Side chains at the interface of a minibinder and a Toxocara canis protein

The starting design was a 94-residue minibinder that laid its first helix across a mostly helical face of a TPR_REGION domain-containing protein from Toxocara canis, possibly a single domain of it. All structures and binding effects described here were computed, and none was measured.

Target sequence: LYEKCLMLVQEEGDVHREAEICSKLAAAHWKLFHSREAIAYYEHSLAVYQQLANLRAMMCIYSDTAKIHQSRNALQECHSCLR

Starting design: SNREKKGFKQIVELELEGLIIELEYRRNKRKAEKKLKAAEKKGGSDDDVEKPRREFKEADREYRRNKRKWRRKLRRAYRKYDGPELKEMIRELQ

The predicted pose of the binder on its target:
Amino acid sequence: LYEKCLMLVQEEGDVHREAEICSKLAAAHWKLFHSREAIAYYEHSLAVYQQLANLRAMMCIYSDTAKIHQSRNALQECHSCLR
Amino acid sequence: SNREKKGFKQIVELELEGLIIELEYRRNKRKAEKKLKAAEKKGGSDDDVEKPRREFKEADREYRRNKRKWRRKLRRAYRKYDGPELKEMIRELQ
């Protein structure tokens, strides 16, 4: 599903929408606790927003990525303690 | 619970299916529009432009059909995976 979404939006040729869709894909992965994959999609979105010089969108991505790293540390500690 | 986590996974995947339906609709509309512009540029007859117009209308019908099916799937998932933890996760999605 994720790869198909990315392929379809890349076919559109609209880099602004590509960044938006990548952020949505990252958010979907994050909600499923796939933090590595979420970070990868956010990095893709970040690279595109850098090309567009959209500083506000970049700041949002940095914030979300930081939350993922913080959440991942907590999940690893919890997983280790519970098991 | 494991049941609530499985239900949440299904709902997130259904939201991704909804996104694919939107993106495929946009792709089909773009392709039909491109064909229509090409036919008009050549000065084609009414018959030459009718096929792209039909494709344009078919894209709308396909989209409505897929959205209806998708909405039914989403409603069934919400009914099947009811729980307080799942309700909180869904609230955060919106």

Near the start of that helix, binder Phe8, Lys9 and Val12 covered target Ala28, Lys31 and Leu32. In the middle, binder Leu16, Leu19, Ile20 and Leu23 formed a nonpolar stripe over target Leu1, Tyr2, Cys5, Leu8 and Ile21, flanked by a salt bridge from binder Glu24 to target Lys4. Farther along, binder Arg26, Arg27 and Arg30 met target Arg17, Glu11 and Glu12, respectively. Each trial made replacements in the incumbent, the leading design at that point, and was judged against it.

Trial 1, E13R, was predicted to bind worse. Binder Glu13 had rested against target Leu1, and with arginine there the complex could not be placed reliably. Reversing the charge may have been unfavorable, but the contacts did not establish a cause.

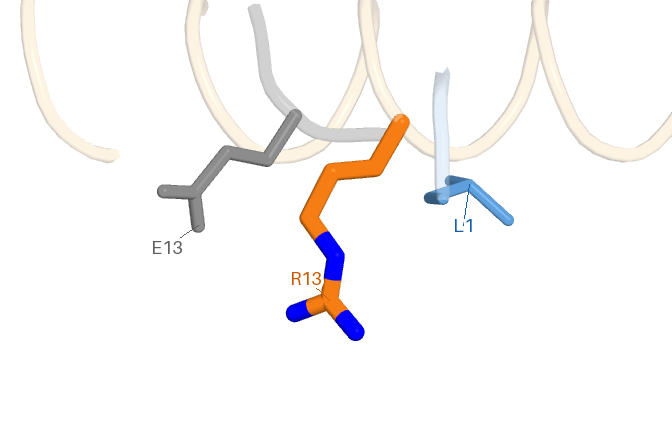
E13R beside target Leu1, with the old side chain in gray, the new one in orange and target residues in blue. Here and below, any dashes link polar atoms that lie close in one sampled model; the text goes by what most predictions agree on, which may be fewer bonds.

In trial 2, R30L was predicted to bind worse. Binder Arg30 had lain against target Glu12, and the leucine variant had no dependable binding position. The loss of a positive charge near target Glu11 and Glu12 was a plausible reason.

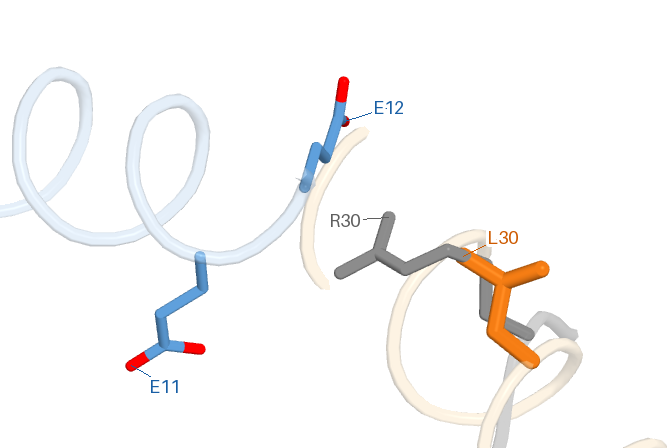
R30L with target Glu11 and Glu12.

Trial 3 introduced L86H, which was predicted to bind better and became the incumbent. Neither residue at this site in the binder's third helix kept contact with the target. Binder Leu19 newly reached target Lys24, so the effect may have been indirect, through how the binder sat.

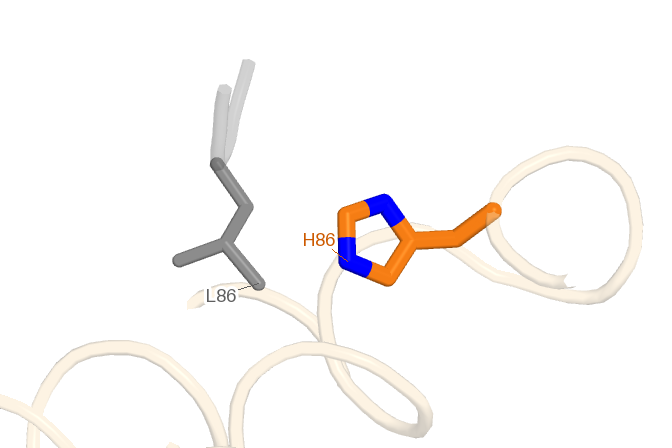
L86H, with the old binder laid onto the new pose and no target residue close enough to draw.

For E17R/R30Y in trial 4, the prediction was worse binding. Binder Arg17 touched target Leu1 as the glutamate had, but binder Tyr30 gave up the contact with target Glu12. This again suggested a use for positive charge there, though the two replacements could not be separated.

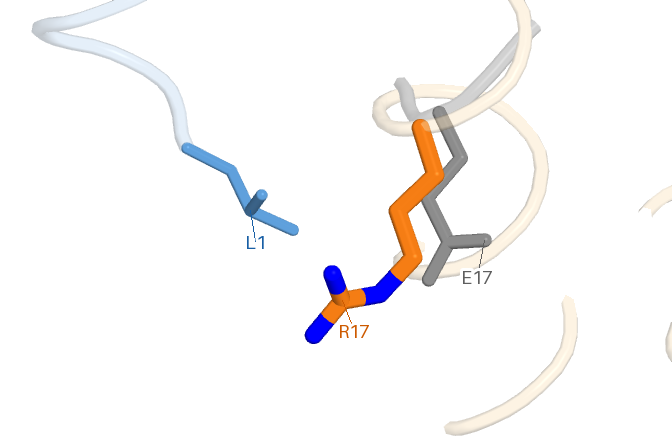
E17R next to target Leu1.

With F8R, the binder of trial 5 was predicted to bind better, and it took over as incumbent. Binder Phe8 had leaned on target Lys31, whereas the arginine lay along target Leu32 and Phe33. Arginine has a long, flexible chain that can cover nonpolar surface while its charged tip stays in water, which may have suited this edge of the site. Elsewhere, binder Arg26 gained contact with target Glu12, while binder Lys9, Leu16 and Glu17 drew away from target Leu32, Ala28 and Leu1, respectively.

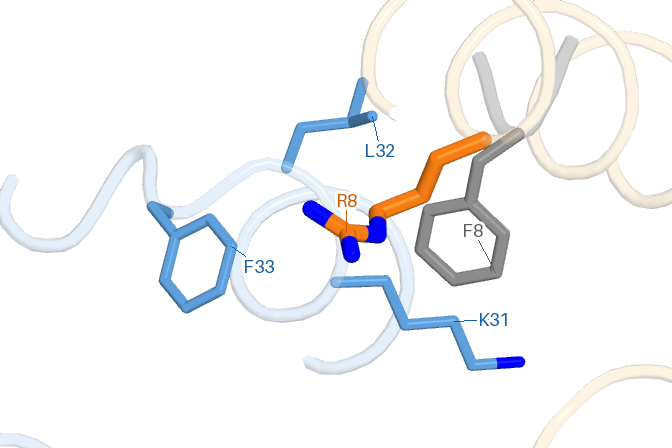
F8R among target Lys31, Leu32 and Phe33.

Trial 6 combined E13S/E33R and was predicted to bind about as well as the incumbent, which stayed. Binder Ser13 only grazed target Leu1, position 33 of the binder remained clear of the target, and binder Arg30 lost a salt bridge to target Glu12. The glutamate at binder position 13 therefore seemed dispensable.

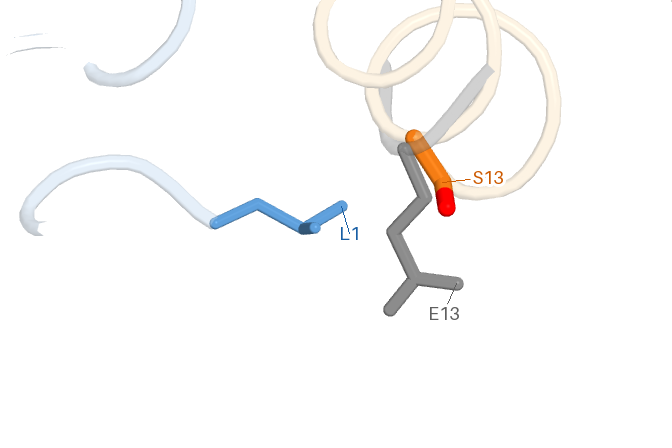
E13S near target Leu1.

Predicted binding was far worse for E13M/L23F/R26Q in trial 7, and no trustworthy arrangement of the complex emerged. Binder Leu23 had nestled among target Cys5, Leu8 and Val9, while binder Arg26 had formed a salt bridge with target Glu12. A rigid ring could have crowded the first site, and glutamine removed the charge from the second, but neither effect could be separated from that of the methionine.

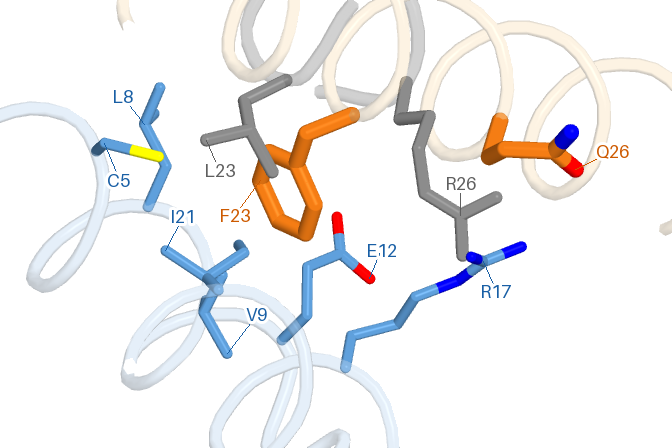
L23F and R26Q with target Cys5, Leu8, Val9, Glu12, Arg17 and Ile21.

Trial 8, K5M/E22N/K29M, was predicted to bind better, and all three replacements were carried forward. Binder Lys5 had made no lasting contact, but methionine settled against target Leu32 and Phe33, a natural match for a flexible nonpolar chain. Binder Arg8 left target Leu32 and formed a hydrogen bond to the backbone of target Lys31. Binder positions 22 and 29 stayed off the interface, making Met5 a likely contributor, although it was never tested alone.

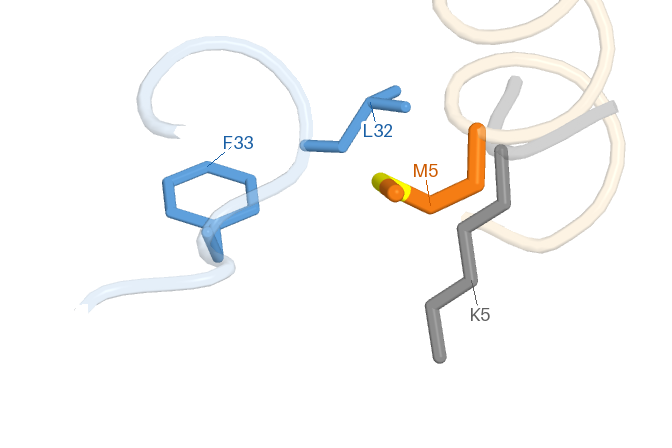
K5M beside target Leu32 and Phe33.

The pair R30L/K31R in trial 9 was predicted to bind better and gave the next incumbent. Binder Leu30 still lay against target Glu12, without the arginine's salt bridge, while binder Arg31 formed one with target Glu11, which the lysine had not engaged. Binder Leu23 also reached target Ile21, and binder Met89 met target Lys31. R30L alone had fared worse in trial 2, so the new arginine may have compensated for the lost charge, though the intervening replacements could also have mattered.

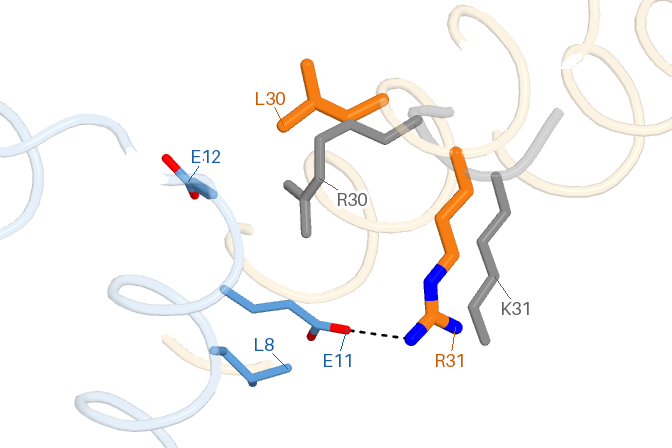
R30L and K31R with target Leu8, Glu11 and Glu12.

In trial 10, R8H/R31K was predicted to bind far worse. The shorter histidine only brushed target Lys31 and Leu32, losing the backbone hydrogen bond and the contact with target Phe33. The restored lysine let go of target Glu11, although binder Arg27 picked up a salt bridge to it. Both ends of the interface had changed, so the cost could not be assigned to either.

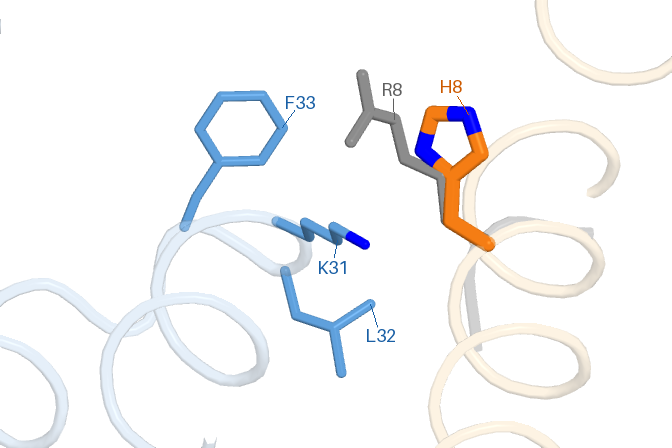
R8H with target Lys31, Leu32 and Phe33.

Trial 11 made the replacement R8M and was predicted to bind worse. Methionine touched target Leu32 but missed target Phe33, and its side chain could not donate a hydrogen bond to the backbone of target Lys31. A long nonpolar chain was apparently not enough, which pointed to a role for arginine's polar tip.

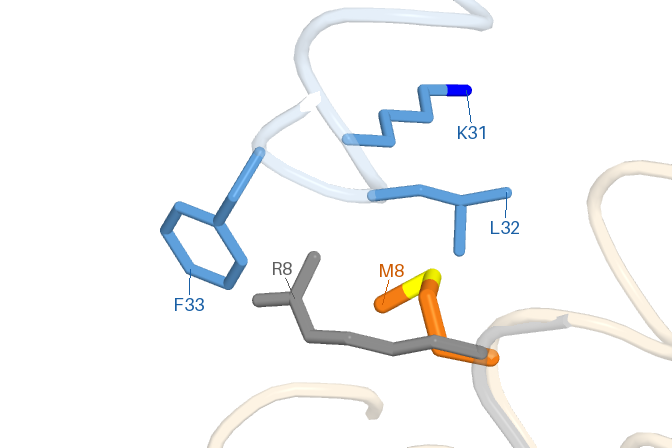
R8M with target Lys31, Leu32 and Phe33.

Worse binding was predicted for I20Q in trial 12. Binder Ile20 had spanned target Leu1, Lys4 and Cys5, whereas glutamine kept only Lys4, and the neighboring salt bridge from binder Glu24 to that lysine disappeared. A polar amide was probably a poor substitute for a branched hydrocarbon in this largely nonpolar patch.

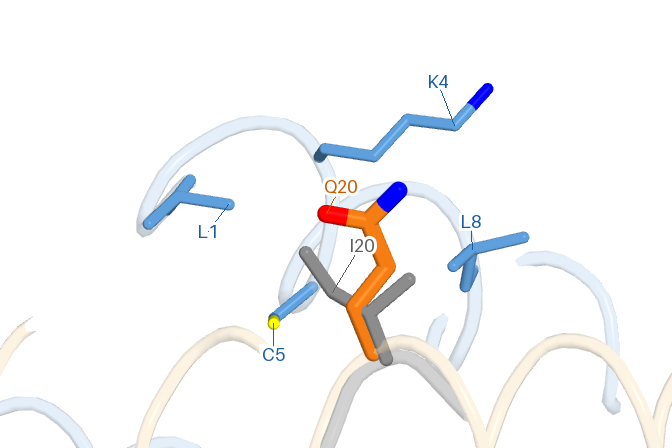
I20Q with target Leu1, Lys4, Cys5 and Leu8.

Trial 13, R26D, was predicted to bind far worse. Binder Arg26 had paired with target Glu12 while tolerating the nearby positive charge of target Arg17. Aspartate reversed this, pairing with Arg17 and placing its negative charge near Glu12. Binder Lys9 and Met89 also lost their contacts at the other end of the site. The acidic residue thus appeared to be the more valuable partner, and counting salt bridges would have missed the difference.

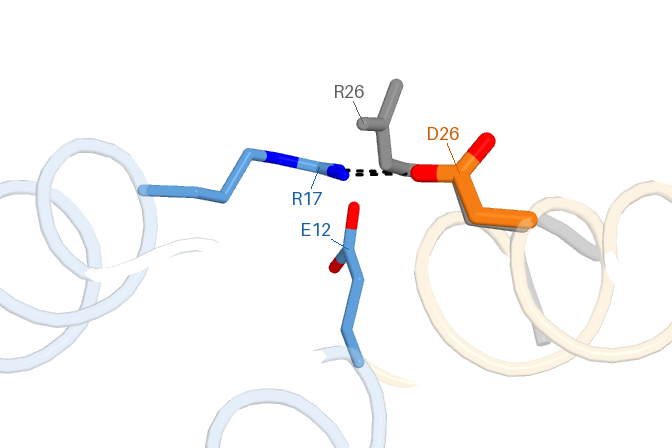
R26D with target Glu12 and Arg17.

With R26W/R31Q in trial 14, predicted binding was far worse. Tryptophan made only glancing contact with target Glu12 and Arg17, and glutamine did not hold on to target Glu11. Both replacements removed a positive charge and a salt bridge at the acidic patch, which probably explained the result, though their shares were unknown.

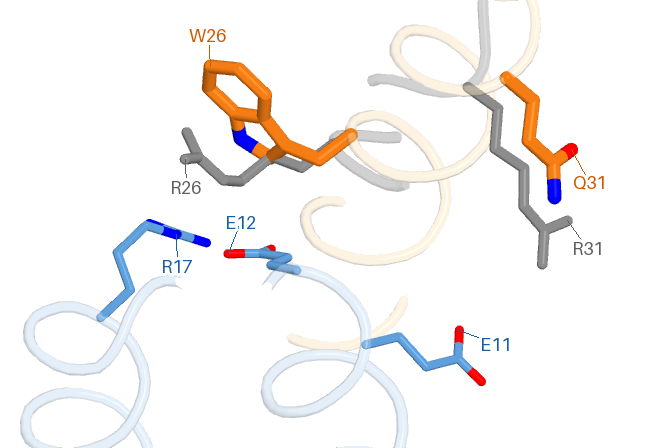
R26W and R31Q with target Glu11, Glu12 and Arg17.

Trial 15 tested L16H, which was predicted to bind far worse. Binder Leu16 had sat against target Leu1 and Tyr2, and the histidine variant found no reliable position on the target. A polar ring within the nonpolar stripe would likely have been costly to bury without a hydrogen-bonding partner.

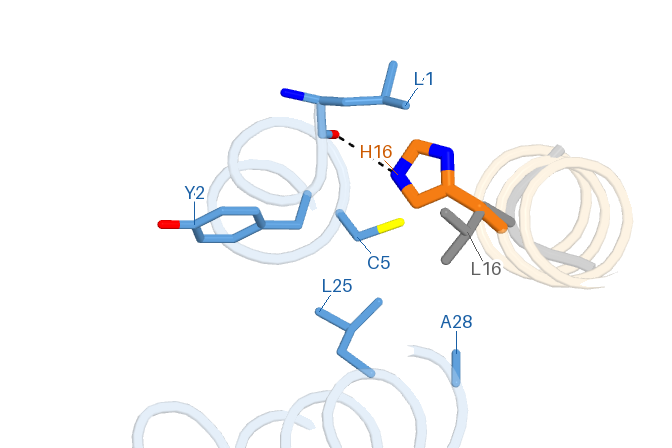
L16H with target Leu1, Tyr2, Cys5, Leu25 and Ala28.

The R8P/V12A variant of trial 16 was predicted to bind far worse, and its placement was uncertain. Proline could not supply arginine's hydrogen bond to target Lys31 and tends to disrupt helices. Alanine offered less bulk where binder Val12 had met target Ala28, Lys31 and Leu32. Either or both could have been responsible.

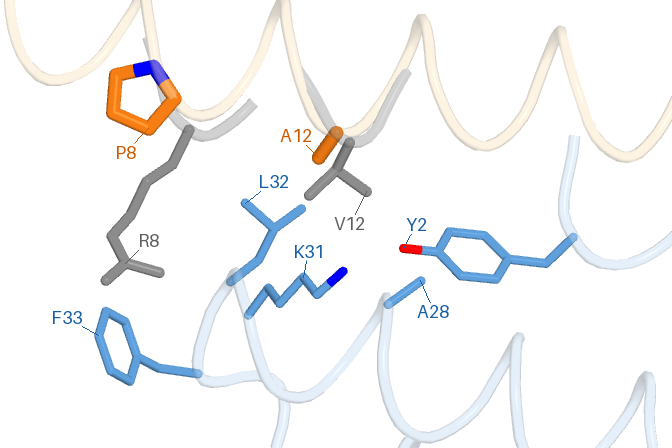
R8P and V12A, laid onto the earlier design's pose, with target Tyr2, Ala28, Lys31, Leu32 and Phe33.

In trial 17, K9L/I20Q was predicted to bind far worse, with no convincing model of the complex. Binder Lys9 had touched target Leu32, and binder Ile20 had covered target Leu1, Lys4 and Cys5. I20Q alone had cost less in trial 12, suggesting that leucine added to the damage despite the nonpolar neighbor.

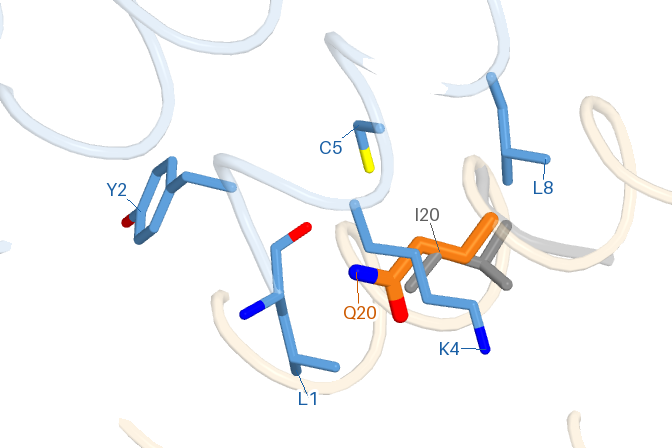
I20Q, laid onto the earlier design's pose, with target Leu1, Tyr2, Lys4, Cys5 and Leu8.

The best design overall came from trial 9 and carried K5M/F8R/E22N/K29M/R30L/K31R/L86H. It was predicted to bind far better than the starting design, and its interface was modelled with confidence.

Final design: SNREMKGRKQIVELELEGLIINLEYRRNMLRAEKKLKAAEKKGGSDDDVEKPRREFKEADREYRRNKRKWRRKLRRAYRKYDGPEHKEMIRELQ

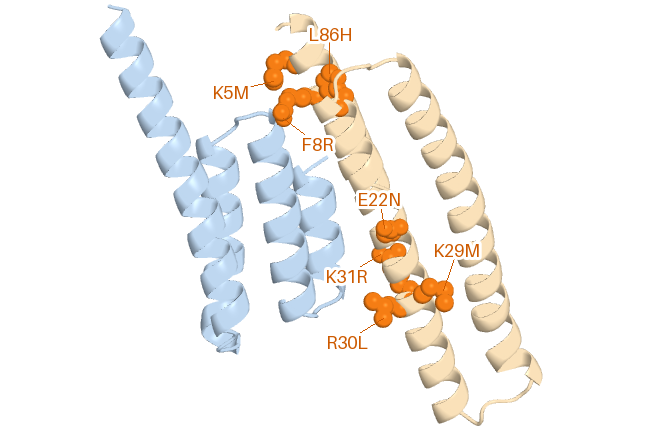
The final complex, with the target in pale blue, the binder in pale orange and side chains that differ from the start as orange spheres.

Taken together, the predictions favored a helix with a nonpolar middle and arginines toward both ends. In the middle, binder Leu16, Leu19, Ile20 and Leu23 covered the target surface around Leu1, Tyr2, Cys5 and Leu8, with the clearest evidence for aliphatic side chains at 16 and 20. At target Lys31, Leu32 and Phe33, the preferred binder residue was Arg8, able to lie along the surface and hydrogen-bond to the backbone, accompanied by Met5, Lys9 and Val12. Target Glu12 and Glu11 were best served by binder Arg26 and Arg31, and leucine at binder position 30 was accepted in that company. The changes to avoid, by these predictions, were polar side chains in the nonpolar stripe, giving up Arg8, an acidic residue at binder position 26, and removing positive charge opposite the target's glutamates without supplying it nearby.